# Mutations in a nanobody designed against Peptoniphilus Prp

The starting design was a 120-residue nanobody (VHH) modelled against the ribosomal processing cysteine protease Prp from Peptoniphilus.

Target sequence: MTEIVFFSSNNIFLGFEAKGHAYADNDSEEIVCAGISALTQTFYFSLLELLNFDESDIYDKQTDGYLMIRVNRKLADNEKVQLLFNSLKLGLDLIRMQFSENLKIEIQEVQND

Starting nanobody: QVQLQESGGGLVQPGGSLRLSCAASGLTISNNVVSWYRQAPGKERELVATTLGDDSYLQYADSVKGRFTISRDNAKNTVSLQMNSLKPEDTAVYYCNLFELGPFRFPKYWGQGTQVTVSS

This is the structural model for those sequences.
Amino acid sequence: MTEIVFFSSNNIFLGFEAKGHAYADNDSEEIVCAGISALTQTFYFSLLELLNFDESDIYDKQTDGYLMIRVNRKLADNEKVQLLFNSLKLGLDLIRMQFSENLKIEIQEVQND
Amino acid sequence: QVQLQESGGGLVQPGGSLRLSCAASGLTISNNVVSWYRQAPGKERELVATTLGDDSYLQYADSVKGRFTISRDNAKNTVSLQMNSLKPEDTAVYYCNLFELGPFRFPKYWGQGTQVTVSS
């Protein structure tokens, strides 16, 4: 089971957190893990390569089976950044619809500041 | 341990050329995301060029497109930046950056930078 939480404030996505196993135990978990990795990496590199953010503008924490990405509100409050967040969530929702026992997605409201 | 070492910087006249090189040790560049960044005094660091493993994706900043070429030499485990038609606004410290791709992880590595100065 991989659990993904999107951080939101006043309908602006600010980041996400993904928790899962470091190793897949079966074919379904392996497929879901590969899909999540592709989508989250595409999101991160889109900020750098397509929107020209510096890596220091993006807070990330990465350990075995854990990924967290966060962007400050001024940078996140941007039409293109929000499109990337919504595209990421759409892709994850499509995976969850096919692999509901392997992926859980939530949105958590966070305080502004 | 992963290490990136830039070389090839220096002083050059406007319209001149330089070739930067980034040598990697501790991993292979062919399967990872390798980029050149630059930072001018008093400016934010900016992306210059990116290559993916097989060069099927090449990205350049608009300010350098047509003048700079990123390339790889997998046998030497190096990435190069050929800089032609240099302008004073290209003056900056140039950094090699590498992202190692893996499940849930893409750890990043930076070189220490090499100075490029374009001045008459």

All structures and binding effects described here were computed, and experiments might find otherwise. Numbering is sequential along each chain rather than by an antibody scheme, and residues belong to the nanobody unless marked as the target's.

CDR3 formed most of the starting interface. F99 and L101 lay against the helical face around target F45, F104 reached target T2, C33 and I36, and F106 sat between that helical face and target strand residues Q62 and L67. CDR2 hydrogen-bonded to target E49, while R45, R105 and K108 paired with acidic target side chains. This design was the first running best.

## Candidate 1: G102R

G102R, in CDR3, was predicted to stabilize the complex and was carried forward. Arginine kept the backbone hydrogen bond that glycine had made to target Q41 and added no side-chain contact, so the contacts did not explain the gain.

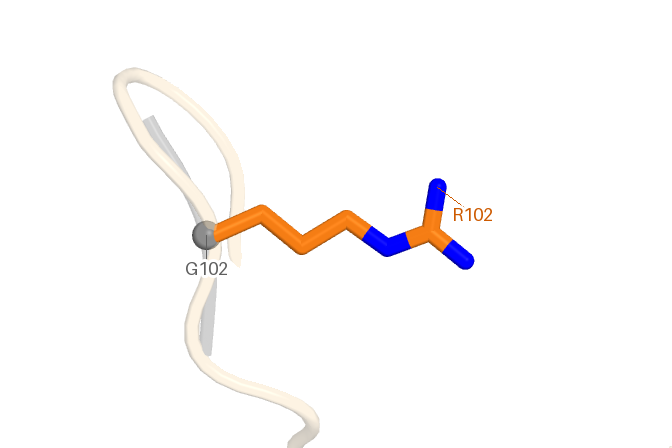
G102R is shown with the old residue in gray and the new in orange, with no target residue (blue in the close-ups) near enough to be drawn. Throughout, dashed lines are the polar contacts of just the one model drawn; the text goes by what most predictions agree on, which may be fewer bonds.

## Candidate 2: R105I, F106G

Together, R105I and F106G were predicted to destabilize the complex greatly and were discarded. The nanobody could no longer be placed reliably. Isoleucine could not replace R105's salt bridge to target D64, and glycine removed the ring lying against target Q41, Y44, F45, Q62 and L67. Either change could have contributed.

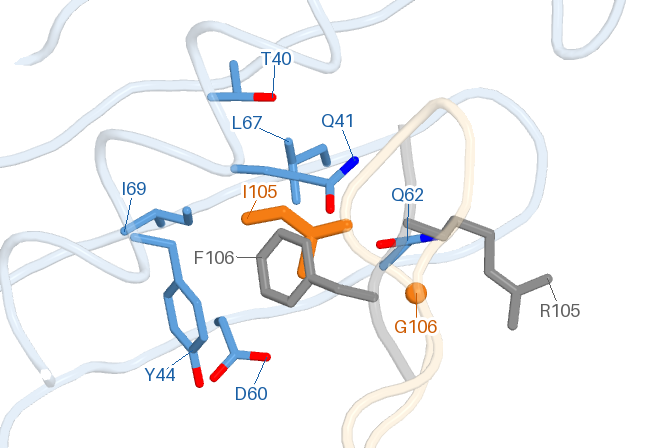
R105I and F106G are shown with target residues including Q41, Y44, Q62 and L67.

## Candidate 3: Q59Y

The CDR2 mutation Q59Y was predicted to destabilize the complex and was not kept. Glutamine's hydrogen bond to the backbone of target E49 gave way to one between tyrosine and target N52. Framework links from R45 to target D54 and from W110 to target E55 also disappeared, suggesting that the bulkier residue shifted the fit.

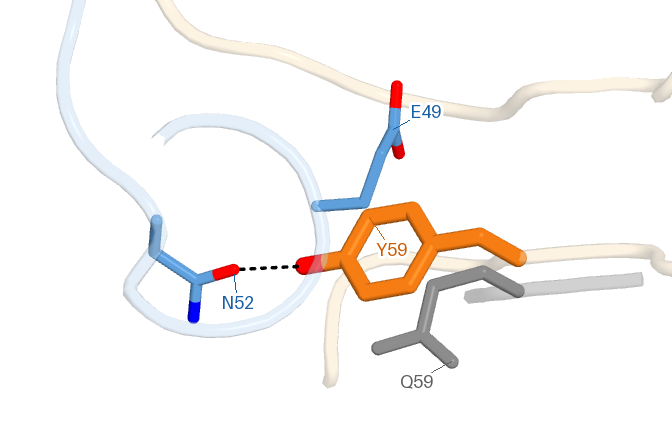
Q59Y is shown with target E49 and N52.

## Candidate 4: S35D, Q59N, F106S

Combining S35D, Q59N and F106S gave a large predicted destabilization, and the running best stood. The binding mode became uncertain. S35D put a negative charge where CDR1 had grazed acidic target E49, Q59N shortened the side chain that reached that residue's backbone, and F106S removed a well-packed ring. Their effects could not be separated.

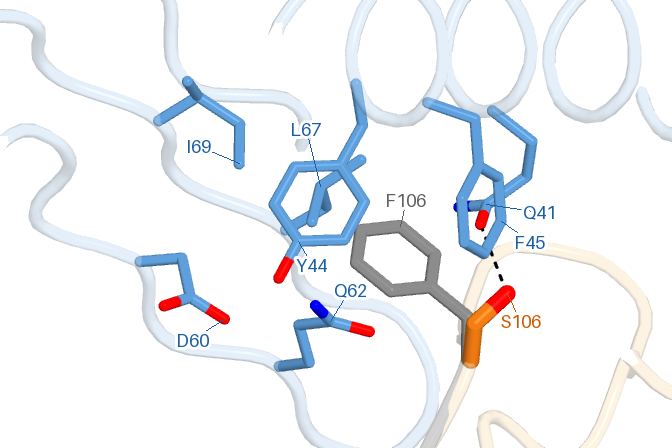
F106S is shown with target residues including Q41, Y44, F45 and Q62.

## Candidate 5: F106Y

F106Y was predicted to destabilize the complex severely and was rejected. Adding only a hydroxyl left the model without a dependable docking arrangement. The site bounded by target Y44, F45, Q62 and L67 may have lacked room for that group, or a partner to compensate for burying it.

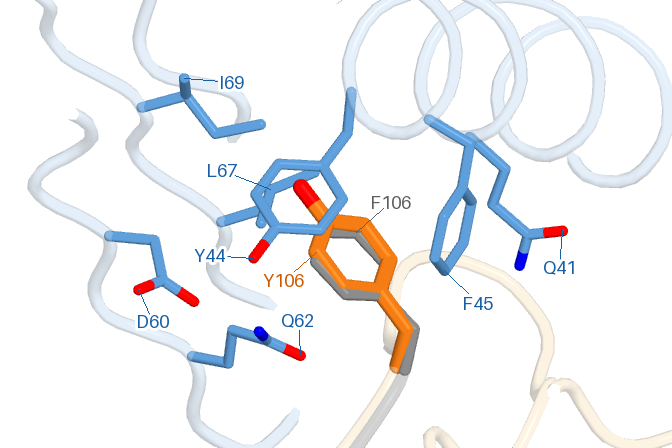
F106Y is shown with target residues including Y44, F45, Q62 and L67.

## Candidate 6: T50A, F99I

The pair T50A and F99I was predicted to destabilize the complex and was set aside. No trustworthy placement emerged. Alanine lacked the hydroxyl with which T50, in CDR2, bonded to target E49, and isoleucine replaced a flat ring against target Y44, F45 and L48 with a smaller, branched group. Neither loss was isolated.

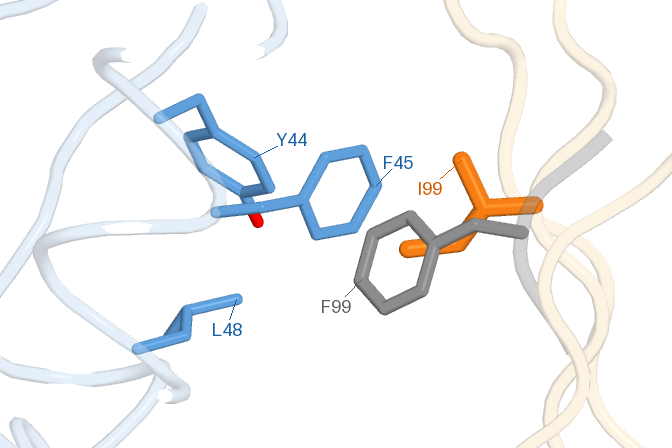
F99I is shown with target Y44, F45 and L48.

## Candidate 7: F99L

With F99L, the complex was predicted to be strongly destabilized, so phenylalanine stayed. The nanobody's position was again unresolved. Because leucine is also hydrophobic, the patch formed by target Y44, F45 and L48 appeared to favor the breadth or flatness of an aromatic ring.

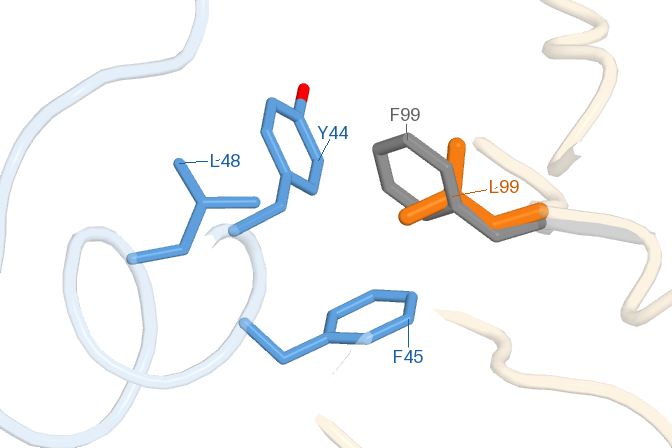
F99L is shown with target Y44, F45 and L48.

## Candidate 8: F99R, R102G, F106L

F99R, R102G and F106L together were predicted to destabilize the complex markedly, and none was retained. The model settled on no reliable orientation. The candidate put a charge at the hydrophobic patch around target F45, reversed the gain at position 102 and removed the ring beside target Y44 and Q62, each a plausible cost.

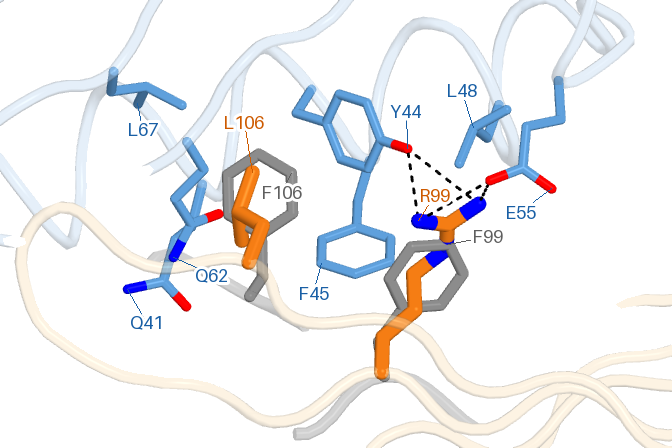
F99R and F106L are shown with target residues including Y44, F45, L48 and Q62.

## Candidate 9: F99Y, F104Y

F99Y with F104Y was predicted to stabilize the complex and became the running best. Y99 still covered target Y44, F45 and L48 and added a hydrogen bond to target Y44. Y104 kept its contacts with target C33, I36 and S37, reached target A22 and hydrogen-bonded to target T2. Both sites thus accepted a hydroxyl, although the gain could not be assigned to either.

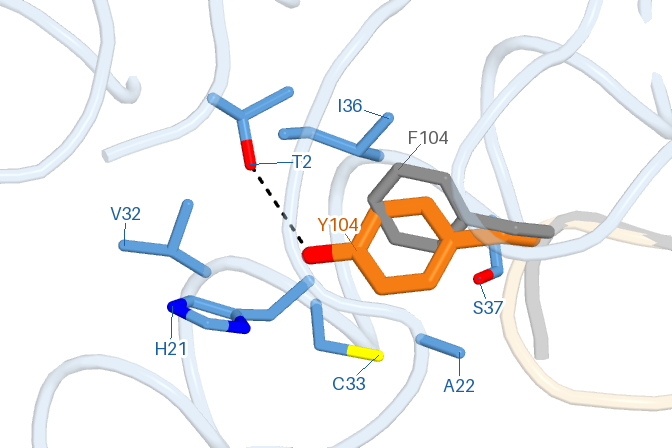
F104Y is shown with target residues including T2, A22, C33, I36 and S37.

## Candidate 10: F106I

Predicted to destabilize the complex, F106I was not adopted. Isoleucine kept the backbone hydrogen bond to target Q62 and lay against target Q41, Y44 and F45, but lost the packing on target Q62 and L67. It seemed unable to span from helix to strand. R45 also lost its salt bridges, and framework E44 came near the like-charged target D54.

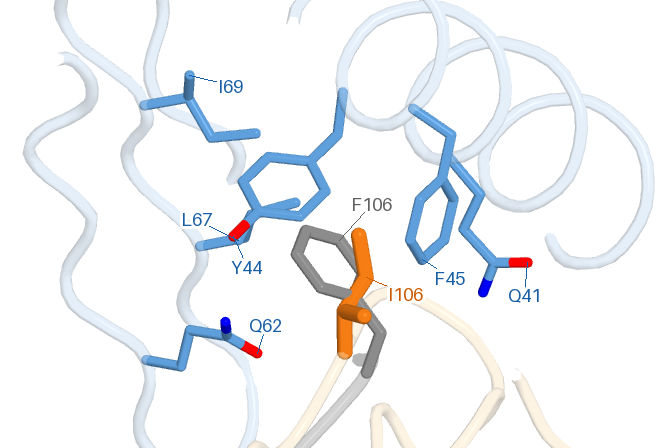
F106I is shown with target residues including Y44, F45, Q62 and L67.

## Candidate 11: N97K, R105G

The CDR3 mutations N97K and R105G were jointly predicted to stabilize the complex, and both were carried forward. Asparagine had made no consistent contact, whereas K97 formed a salt bridge with target E55. G105 gave up the bridge to target D64 but kept a backbone hydrogen bond to target Q41.

Elsewhere, P103 met target C33 and Y104 packed against target T2, while R45 lost its salt bridges, Y99 lost its hydrogen bond to target Y44, and E44 approached target D54. The new charge pair, a more flexible loop, or both may have outweighed these costs.

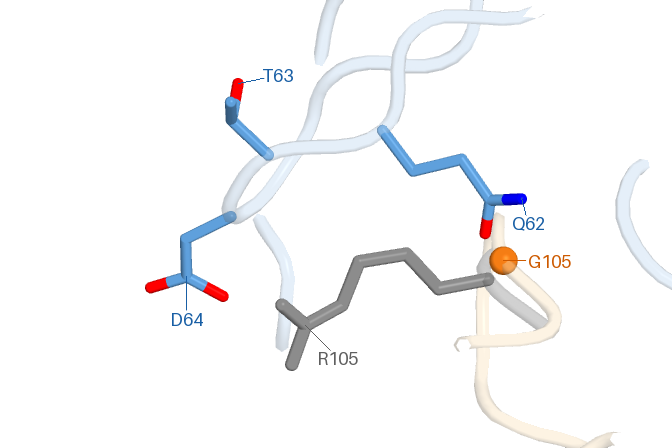
R105G is shown with target Q62, T63 and D64.

## Candidate 12: Y99T

Y99T led to a predicted destabilization of the complex, and tyrosine was retained. Threonine still contacted target F45, but presumably covered less of it, consistent with a preference for a ring here. K108 lost a hydrogen bond to target Y44 as K97 gained one.

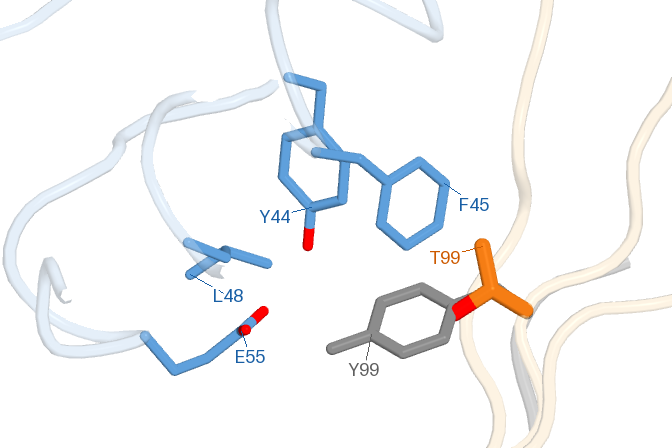
Y99T is shown with target Y44, F45, L48 and E55.

## Candidate 13: P107W

P107W, in CDR3, was predicted to stabilize the complex and joined the running best. Proline had only brushed target Q62, whereas the broad indole rested against it. Y104 gained contacts with target A18 and G65 and a backbone hydrogen bond to target T40, although F106 lost target L67 and I69. The benefit may have come from both added surface and a reseated loop.

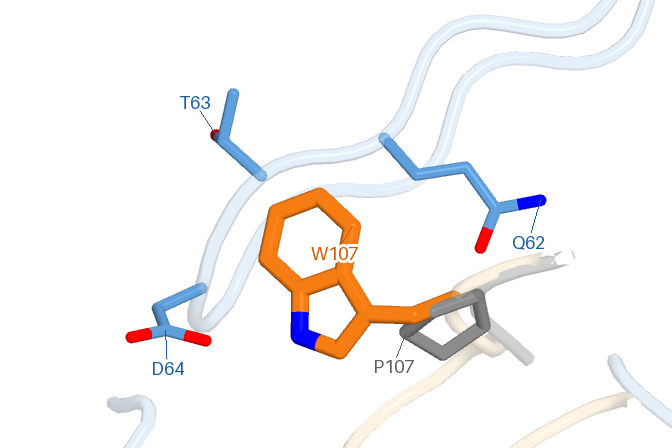
P107W is shown with target Q62, T63 and D64.

## Candidate 14: K108R

K108R left the predicted stability of the complex essentially unchanged and was not taken up. Arginine preserved the salt bridges to target E55 and D60 and hydrogen-bonded to target Y44, while Y99 gained a bond to target E55. Either positive side chain apparently satisfied this acidic site.

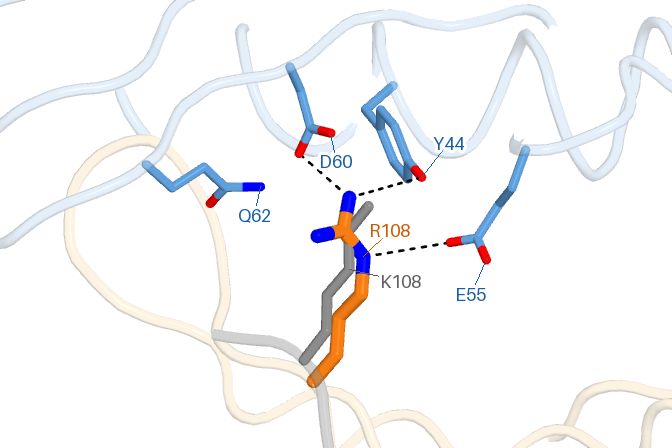
K108R is shown with target Y44, E55, D60 and Q62.

## Candidate 15: Y57F

For Y57F, in CDR2, the prediction was about neutral, and the running best was unchanged. Phenylalanine packed against target E49 and L50, which tyrosine had only skimmed, but the closer contact brought no evident benefit.

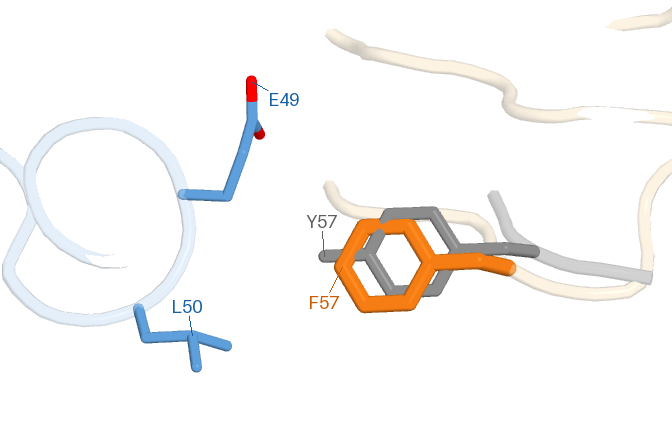
Y57F is shown with target E49 and L50.

## Candidate 16: F106N

F106N was predicted to destabilize the complex and was dropped. Asparagine kept the backbone hydrogen bond to target Q62 and added one through its side chain, but the packing against target Y44, F45 and Q62 vanished, as did K108's bridge to target E55. A polar bond was apparently a poor exchange for the phenyl ring.

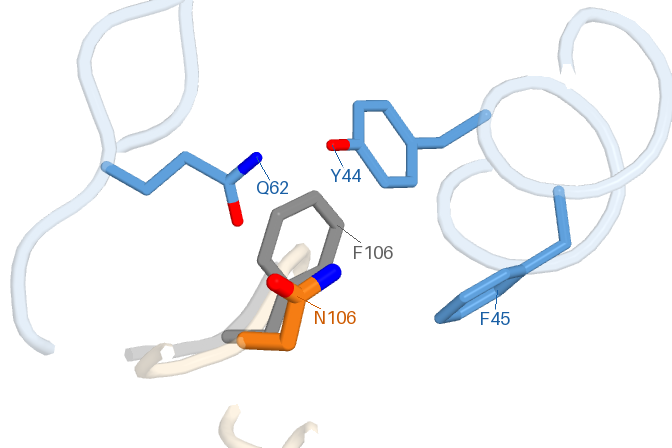
F106N is shown with target Y44, F45 and Q62.

## Candidate 17: Y104F

The reversion Y104F had no appreciable effect on predicted stability, so tyrosine remained. The hydrogen bond to target T2 and the contact with target K19 were lost, but the ring still lay among target T2, A18, G20, I36, G65 and L67, with backbone bonds to target S37 and T40. The hydroxyl therefore seemed dispensable in this background.

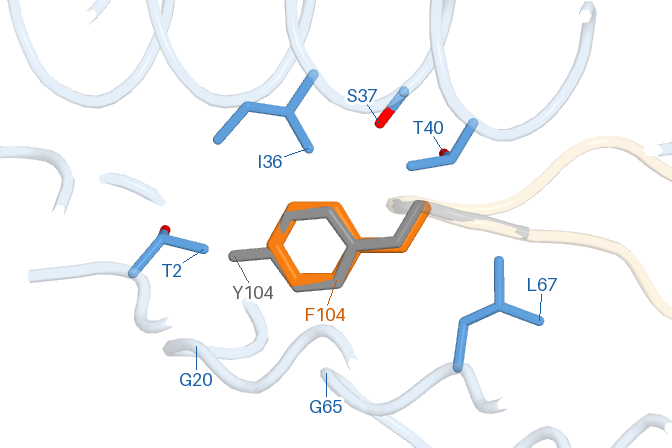
Y104F is shown with target residues including T2, G20, I36 and L67.

## Candidate 18: L52A, Y57F, K108R

In combination, L52A, Y57F and K108R were predicted to stabilize the complex and were kept. Position 52, in CDR2, made no persistent target contact before or after. F57 and R108 repeated their contacts from the neutral single mutants, Y99 bonded to target E55, and Y104 reached target Y66. L52A was never tested alone, so an indirect effect of alanine could not be distinguished from cooperation among the mutations.

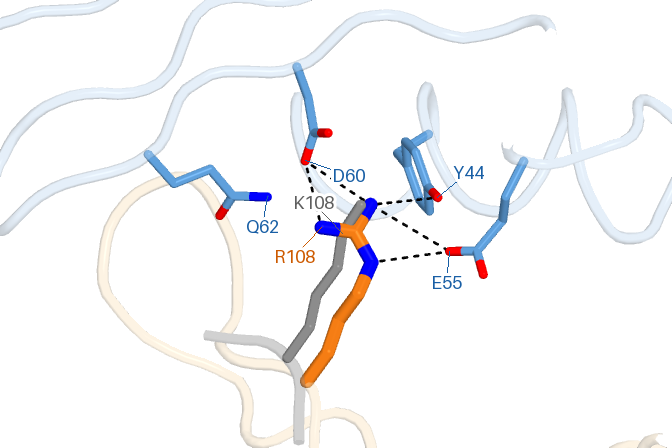
K108R is shown with target Y44, E55, D60 and Q62.

## Final design and target preferences

Candidate 18 was the best design overall, with a confidently modelled interface and a predicted stability far above that of the start. It carried L52A, Y57F, N97K, F99Y, G102R, F104Y, R105G, P107W and K108R.

Final nanobody: QVQLQESGGGLVQPGGSLRLSCAASGLTISNNVVSWYRQAPGKERELVATTAGDDSFLQYADSVKGRFTISRDNAKNTVSLQMNSLKPEDTAVYYCKLYELRPYGFWRYWGQGTQVTVSS

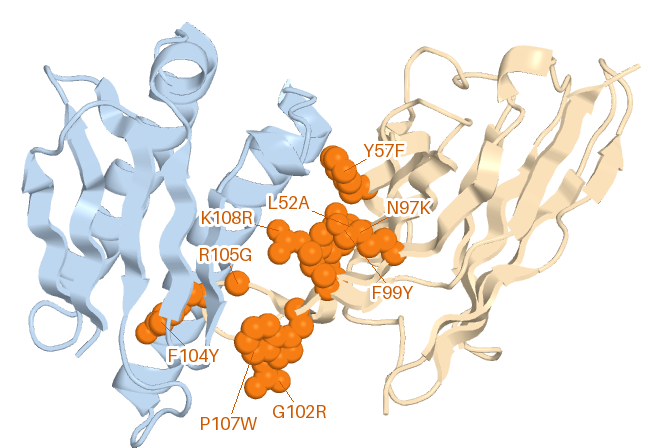
The final complex is shown with the target in pale blue, the nanobody in pale orange and side chains that differ from the start as orange spheres.

The predictions favored an interface carried by aromatic residues in CDR3. Position 106 was best served by phenylalanine against target Y44, F45 and Q62, and position 99 by an aromatic ring on target F45. Either phenylalanine or tyrosine suited position 104, near target T2 and I36, and tryptophan at 107 improved on proline beside target Q62. The backbone at 102 and 104 to 106 supplied hydrogen bonds to target S37, T40, Q41 and Q62.

Around this core, the favored designs offered positive charge to the target's acidic residues: lysine at 97 for target E55, lysine or arginine at 108 for target E55 and D60, and arginine at 102, which paired with target D64 in the final model. They retained T50 and Q59 as hydrogen-bond partners for target E49. The predictions argued against non-aromatic residues at 99, tyrosine at 59 and every replacement tried at 106, even one that added only a hydroxyl.